# Mutating a minibinder against a bacterial IS200/IS605 family transposase

Target sequence: MGSFTRLTYHIVFATKYRKRIIDSEIRQKLYQYIGGTLRANKGHAIEIGGVEDHVHILAGLSPSLAVSEVIRDVKASSSKWLKTECGKSQFEWQKGYGGFSVSFDRVNAVRSYIQNQDLHHKTLSFQEEYIGFLERHGIDFRIEHLFEGEHTG

Starting binder, 92 residues: DDDELKLILDISGFDEDDLLDFEGELIEYMFEVMEKAEEEFEDPGDQVQDFELDEDGELTVSLPAFFDKKTKEEIFKKIQEIYDAYVEKINQ

Predicted starting complex, target first:
Amino acid sequence: MGSFTRLTYHIVFATKYRKRIIDSEIRQKLYQYIGGTLRANKGHAIEIGGVEDHVHILAGLSPSLAVSEVIRDVKASSSKWLKTECGKSQFEWQKGYGGFSVSFDRVNAVRSYIQNQDLHHKTLSFQEEYIGFLERHGIDFRIEHLFEGEHTG
Amino acid sequence: DDDELKLILDISGFDEDDLLDFEGELIEYMFEVMEKAEEEFEDPGDQVQDFELDEDGELTVSLPAFFDKKTKEEIFKKIQEIYDAYVEKINQ
């Protein structure tokens, strides 16, 4: 029996307001920093990638720590590092993150998806695909519409 | 009662390319949802939108507890619409 069990997650979070701050000069250093922070939290990166306004992390995480605590540390420390060591004095991450549990048989597919994020954005923006999808299917819902009544409680 | 609100989607018919494209669209919608939540809630905290895929090809979506039932249902409806469009695409 191993002494611990790893959980595999695909974690995604974006810069505040989707600002395109993560340029090619700092991107790989940021990923290395995030990898180090994951290791300090008993985890390990399988793949880290993304573009100028968001980060994808495929990681094995320790079941002894809450995922939210690990990601909070990743976001807080990387934000401080970007501000102090990379000159991004107004940098902020968007609050929250998305997480997908990743079964063992999907690890390689998700890894490849993350590796290809830059190519995908160069050939067709994700926003353009989403808008095209909505137009093809006549979908006209807006996120602001979904939120307009929710603060009354 | 928030624990009762989950969206369950059958993705067993998706090939890997369609599944990754679908997940990418969910990620983009998730960014929009969380951006709006930050504008409406002073500090929504480190909230998780959780997407669990099991071995039977079932995707379960859970939303943060700070959303009320009506809002969760509307977000689920949008996710369902995205899913339905992919099912339609695959069947053509």

All structures and effects described here came from computational prediction, not measurement, and real binding may differ.

## Round 1: Met30→Ile + Asp50→Asn

With Met30→Ile + Asp50→Asn, predicted binding came out stronger than for the starting design, and this variant became the template. Met30, in the binder's first helix, had rested against target Gly98, whereas Ile made no lasting contact. Position 50, in the binder's second strand, only grazed target Gly99 either way. The contacts did not explain the gain.

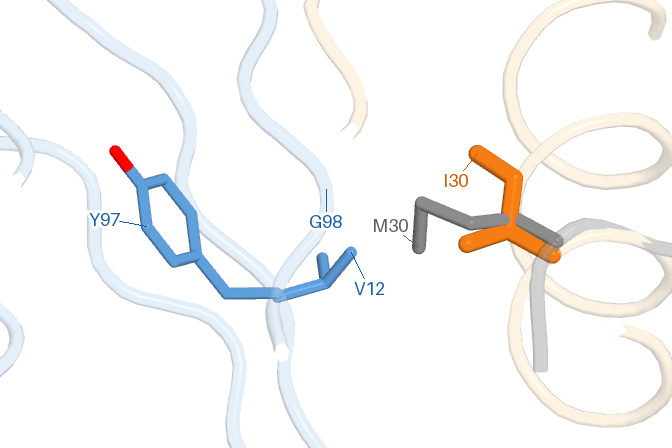
Met30→Ile near target Val12, Tyr97 and Gly98, with the old side chain gray, the new one orange and target residues blue. Dashes in these pictures mark polar contacts in a single prediction; the text goes by what most predictions agree on, which may be fewer bonds.

## Round 2: Glu28→Ala + Asn50→Arg

Glu28→Ala + Asn50→Arg was expected to weaken binding greatly, so the template stayed. Glu28, in the first helix, had formed a salt bridge with target Arg18, which Ala cannot do, and Arg50 brought positive charge toward a site already rich in it. Either could have mattered, but the variant could not be placed reliably on the target.

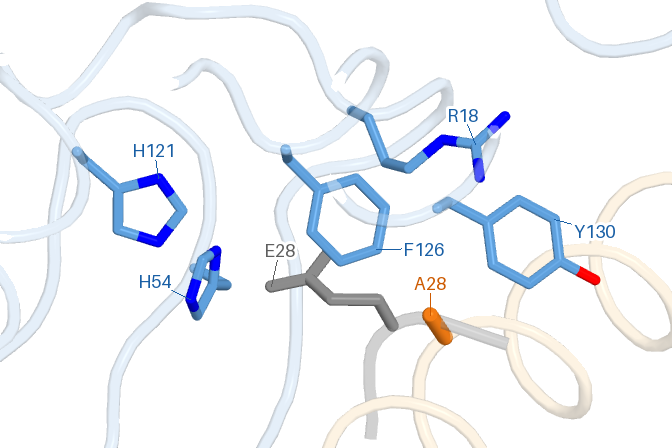
Glu28→Ala with target Arg18, His54 and Phe126.

## Round 3: Glu16→Val + Leu20→Ile

Next came Glu16→Val + Leu20→Ile, which lowered predicted affinity relative to the template and was dropped. In the first helix, Glu16 had paired with target Arg106 and touched Ala109, while Leu20 lay against target Val110 and Tyr113. The new pose was uncertain. Possible causes were the lost charge and the β-branched replacements, which suit helices less well.

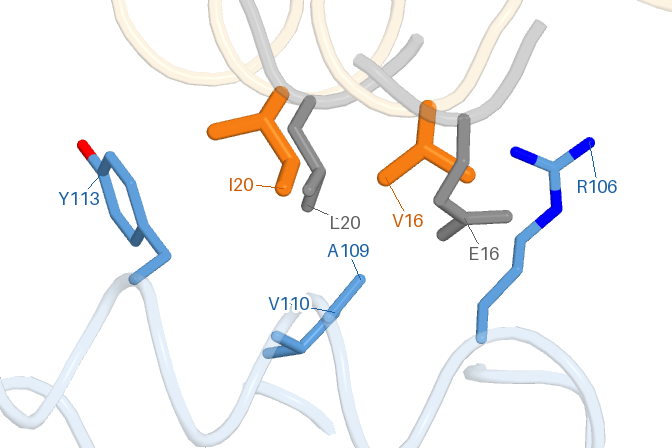
Glu16→Val + Leu20→Ile beside target Arg106, Ala109, Val110 and Tyr113.

## Round 4: Phe51→Tyr + Glu81→Asp

Binding was modelled for Phe51→Tyr + Glu81→Asp, which hurt it badly, and neither mutation was kept. Phe51, in the second strand, had made backbone hydrogen bonds with target Gly99 and Ser101 and packed against Phe100. Glu81, in the second helix, had no persistent target contact. That made the added hydroxyl at 51 the likelier cause, though it was not tested alone and no trustworthy pose emerged.

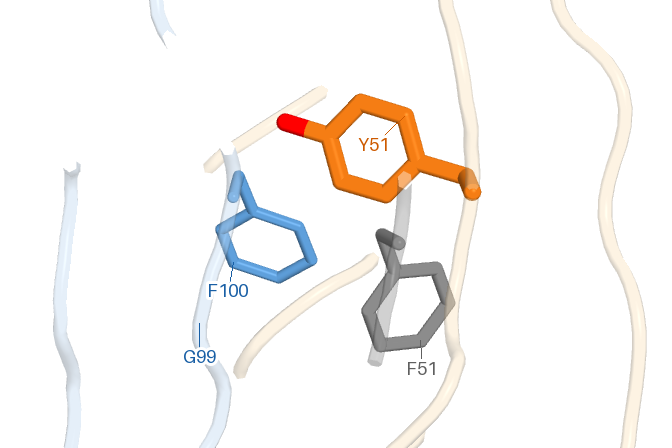
Phe51→Tyr next to target Gly99 and Phe100.

## Round 5: Met34→Tyr + Glu38→Gln

For this binder, Met34→Tyr + Glu38→Gln was about neutral for predicted binding and was not adopted. Both sites lay in the first helix, facing a target loop. Tyr34 kept Met's contact with target Gln94 and added Gly96, while Gln38 reproduced Glu's contacts, including a hydrogen bond to the target Lys95 backbone. The pose shifted and binder Leu20 left target Val110, perhaps offsetting any gain.

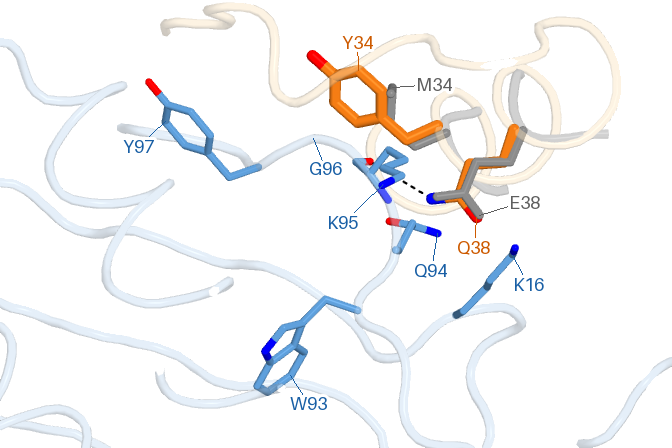
Met34→Tyr + Glu38→Gln along target Gln94, Lys95 and Gly96.

## Round 6: Glu52→Asp

Following Glu52→Asp, predicted affinity increased over the template, and the mutation was carried forward. Glu52, in the second strand, had only brushed target Tyr9 and Ser101, whereas the shorter Asp hydrogen-bonded to Ser101. The pose also moved: binder Asp46 traded its salt bridge with target Arg72 for one with Lys75 and gained a hydrogen bond to the Gly96 backbone. The benefit may have come from this wider adjustment.

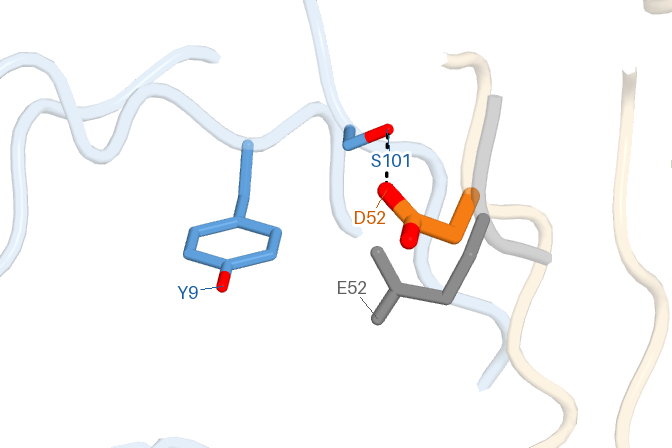
Glu52→Asp with target Tyr9 and Ser101.

## Round 7: Pro44→Asp + Gln49→Ala

With Pro44→Asp + Gln49→Ala, computed binding was stronger than for the template, and both were retained. In the binder's loop, Pro44 had leaned on target Lys95; Asp44 instead took over the salt bridge to target Lys75 from binder Asp46. In the strand, Ala49 kept Gln's backbone bond to target Gly99 but lost the one to Tyr97. Binder Glu38 also gained a salt bridge with target Lys16. An acid plausibly suited this basic patch, although neither mutation was isolated.

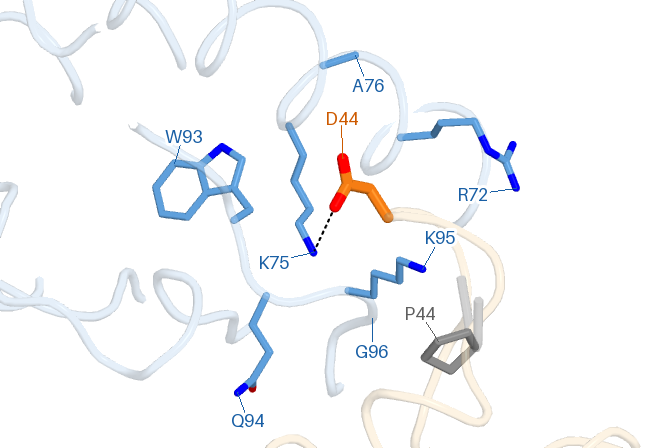
Pro44→Asp near target Arg72, Lys75 and Lys95, with the old binder laid onto the new pose.

## Round 8: Glu23→Arg + Gly45→Asp

Glu23→Arg + Gly45→Asp was predicted to weaken binding sharply and was discarded. Glu23, in the first helix, had packed against target Phe100 and paired with Arg106; Arg23 merely skimmed target His10, Ser101, Val102 and Val110. In the loop, Asp45 pressed against target Arg72, which Gly had hardly reached, but the pose shifted and binder Asp43 lost its salt bridge to that arginine. Repulsion from target Arg106 or the loss of a flexible glycine could have been responsible.

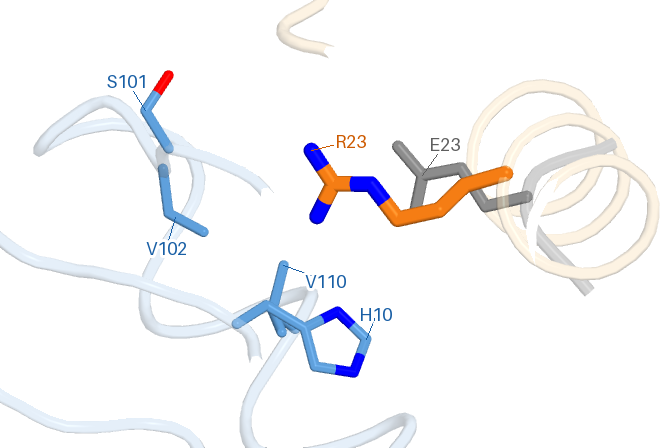
Glu23→Arg among target His10, Ser101, Val102 and Val110, with the old binder laid onto the new pose.

## Round 9: Glu23→Met

Then came Glu23→Met alone, which raised predicted affinity and entered the template. Met23 kept the contact with target Phe100 and added His10 and Tyr113, even as the salt bridges from binder positions 23 and 16 to target Arg106 disappeared. These aromatic surroundings apparently favored a flexible nonpolar chain over a charge, consistent with the Arg23 variant.

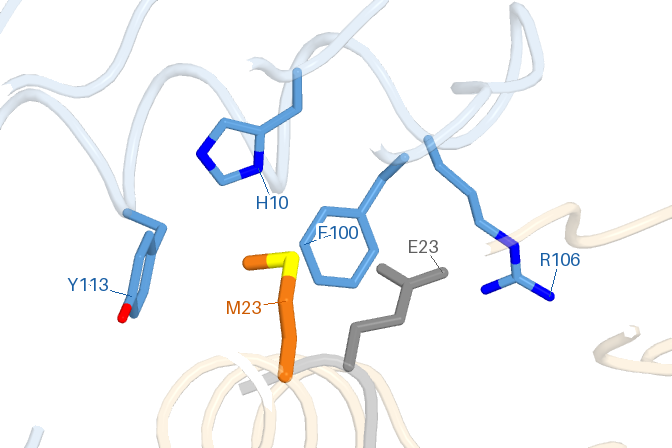
Glu23→Met with target His10, Phe100, Arg106 and Tyr113.

## Round 10: Gly24→Val

Binding was computed for Gly24→Val, which harmed it severely, so Gly stayed. This first-helix position had scarcely touched target Tyr113. Val packed against that ring, but neighboring binder Met23 lost target His10. The added bulk probably kept the helix from seating closely.

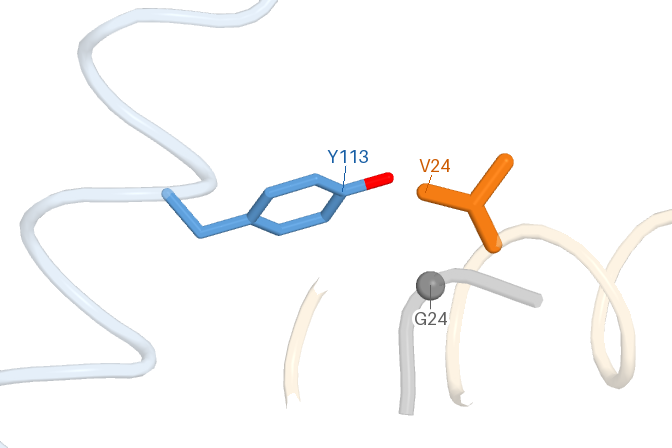
Gly24→Val facing target Tyr113.

## Round 11: Asp52→Glu

In this binder, the reversion Asp52→Glu hindered predicted binding, and Asp was kept. By now Asp52 only grazed target Ser101, as did Glu. The result agreed with round 6 in favoring the shorter acid, but the contacts did not show why.

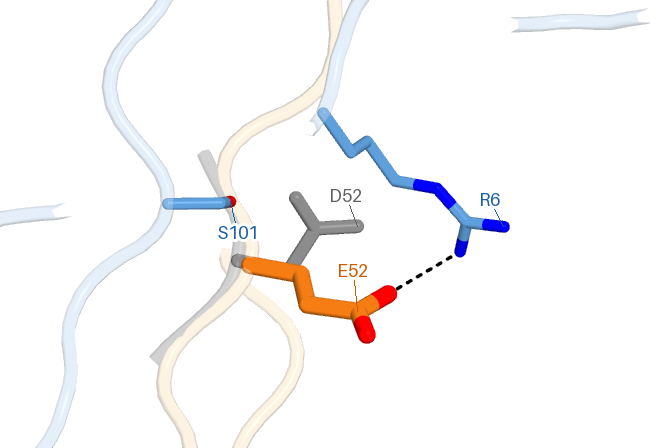
Asp52→Glu near target Arg6 and Ser101.

## Round 12: Phe31→Trp

After Phe31→Trp, modelled affinity fell far below that of the template, which stood. From the first helix, Phe31 had nestled among target Val12, Phe13, Ala14, Arg18 and His54. Trp lost Val12 and Phe13, and binder Met23 came away from target His10 and Tyr113. Despite new contacts at the target's Lys95–Gly96 loop, the indole seemed too large to seat in this pocket.

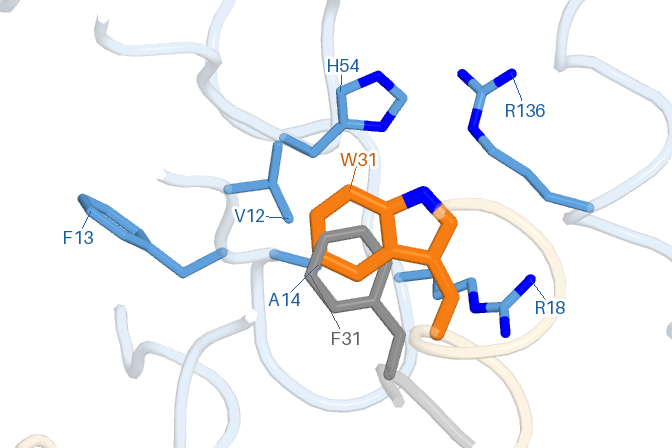
Phe31→Trp against target Val12, Phe13, Ala14, Arg18 and His54.

## Round 13: Ile27→Tyr + Glu28→Trp

With Ile27→Tyr + Glu28→Trp, predicted binding came out far weaker, and the template was unchanged. Ile27, in the first helix, had packed against target Val12 and Phe100. Tyr kept both, reached His56 and Tyr113, and hydrogen-bonded to His10. Trp28 exchanged the salt bridge with target Arg18 for packing against Phe126 and Tyr130.

Meanwhile binder Met23 lost target His10 and Tyr113, and binder Leu26 lost Phe100, suggesting that the large rings crowded out existing packing. The missing Glu28 charge, shared with round 2, may also have contributed.

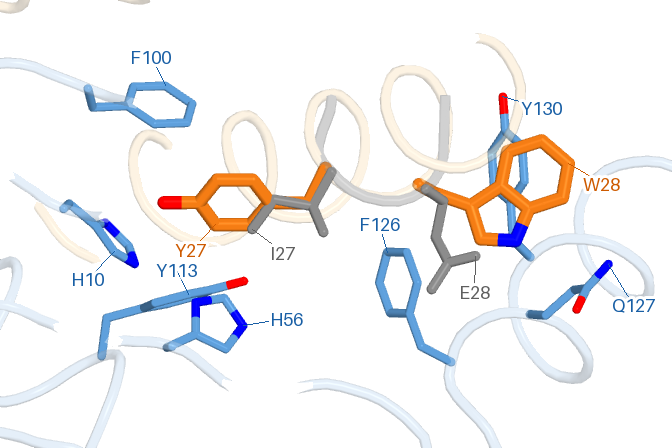
Ile27→Tyr + Glu28→Trp with target His10, Phe100, Tyr113, Phe126 and Tyr130, the old binder laid onto the new pose.

## Round 14: Leu19→Tyr + Phe41→Ile

Leu19→Tyr + Phe41→Ile was expected to improve binding and became the template. In the first helix, Tyr19 gave up Leu's packing against target Arg106 and only brushed Phe100. In the loop, Phe41 had lain against target Lys95 and Gly96; Ile41 kept Lys95 and added a backbone hydrogen bond to it, while binder Asp43 gained a backbone bond with Gly96. Closer pairing of the loops was a plausible cause, though the mutations were not separated.

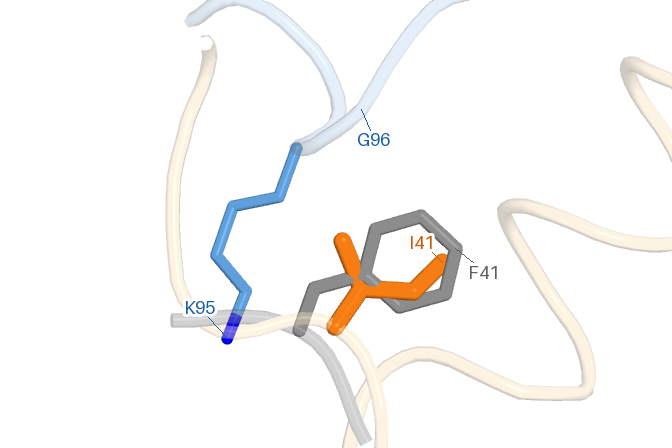
Phe41→Ile beside target Lys95 and Gly96.

## Round 15: Asp52→His

Next was Asp52→His, which left predicted affinity about level with the template and was not taken up. His hydrogen-bonded to target Ser101, which Asp only grazed. Neither that bond nor a negative charge therefore seemed decisive here.

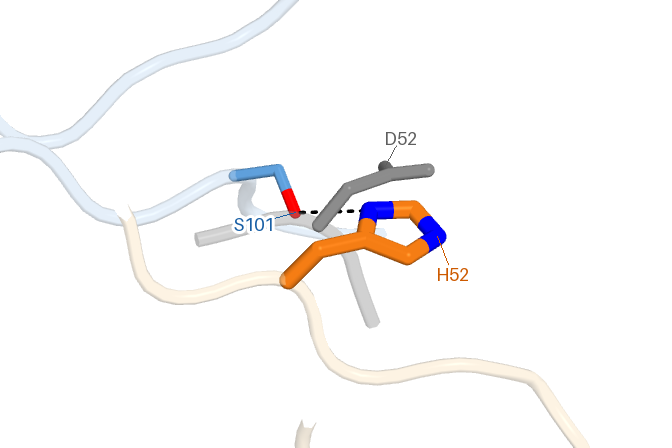
Asp52→His next to target Ser101.

## Round 16: Phe51→Met

Binding was modelled for Phe51→Met, which hurt it, so Phe remained. Met preserved the backbone bonds to target Gly99 and Ser101 and still touched Phe100. Binder Ile30 gained contact with that ring, while binder Met34 lost its backbone bond to target Gln94. The contacts gave no clear explanation, but a rigid, nonpolar ring may have fitted best, in keeping with round 4.

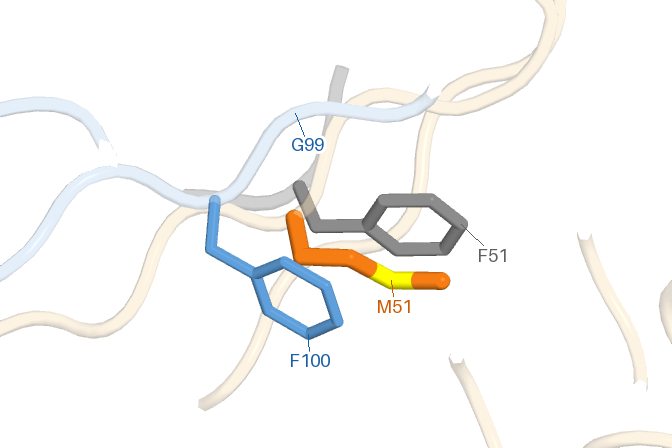
Phe51→Met against target Gly99 and Phe100.

## Round 17: Phe31→Gln

For this binder, Phe31→Gln greatly hindered predicted binding and was rejected. Of the target pocket that had held Phe, Gln touched only Val12. Binder Met34 also lost its packing against target Phe13 and Gln94, and a new salt bridge from binder Glu35 to target Arg18 did not compensate. Taken with Trp, this suggested a pocket selective for both size and nonpolar character.

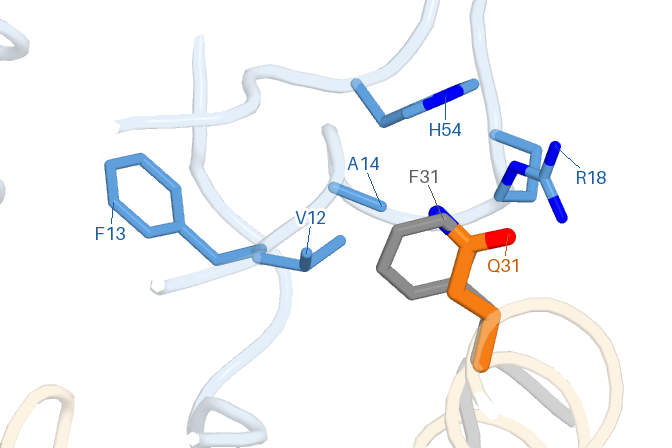
Phe31→Gln with target Val12, Phe13, Ala14, Arg18 and His54.

## The final design

The best design came from round 14. It carried Leu19→Tyr + Glu23→Met + Met30→Ile + Phe41→Ile + Pro44→Asp + Gln49→Ala + Asp50→Asn + Glu52→Asp and was predicted to bind far better than the start, with a confidently modelled interface.

Final sequence: DDDELKLILDISGFDEDDYLDFMGELIEYIFEVMEKAEEEIEDDGDQVANFDLDEDGELTVSLPAFFDKKTKEEIFKKIQEIYDAYVEKINQ

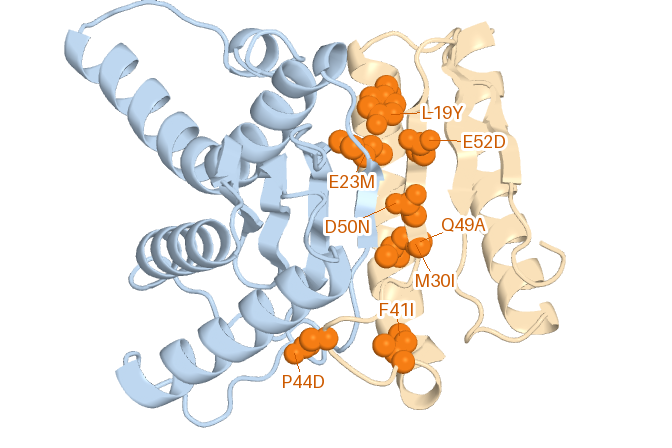
The final complex, with the target pale blue, the binder pale orange and side chains that differ from the start as orange spheres.

## What this target wants

The predictions favored a closely fitted, mostly nonpolar helix face: Phe31 in the pocket around target Val12, Phe13 and Ala14, Met23 against target His10, Phe100 and Tyr113, and Gly24 leaving room beside Tyr113. Binder Leu20 and Ile27 completed that face, though neither was mutated alone.

Alongside it, the best model paired the backbone of binder residues 41–51 with target Lys95–Ser101, with Phe preferred at 51 and Asp or His over Glu at 52. Binder acids met the surrounding positive charges: Glu28 with target Arg18, Glu38 with Lys16, Asp43 with Arg72 and Asp44 with Lys75. These bridges were not tested individually.

The predictions argued against extra bulk at 24 or 31, a polar side chain at 31 and, less firmly, charge at 23 or large rings at 27 and 28. New contacts tended not to pay when they displaced the packing already there.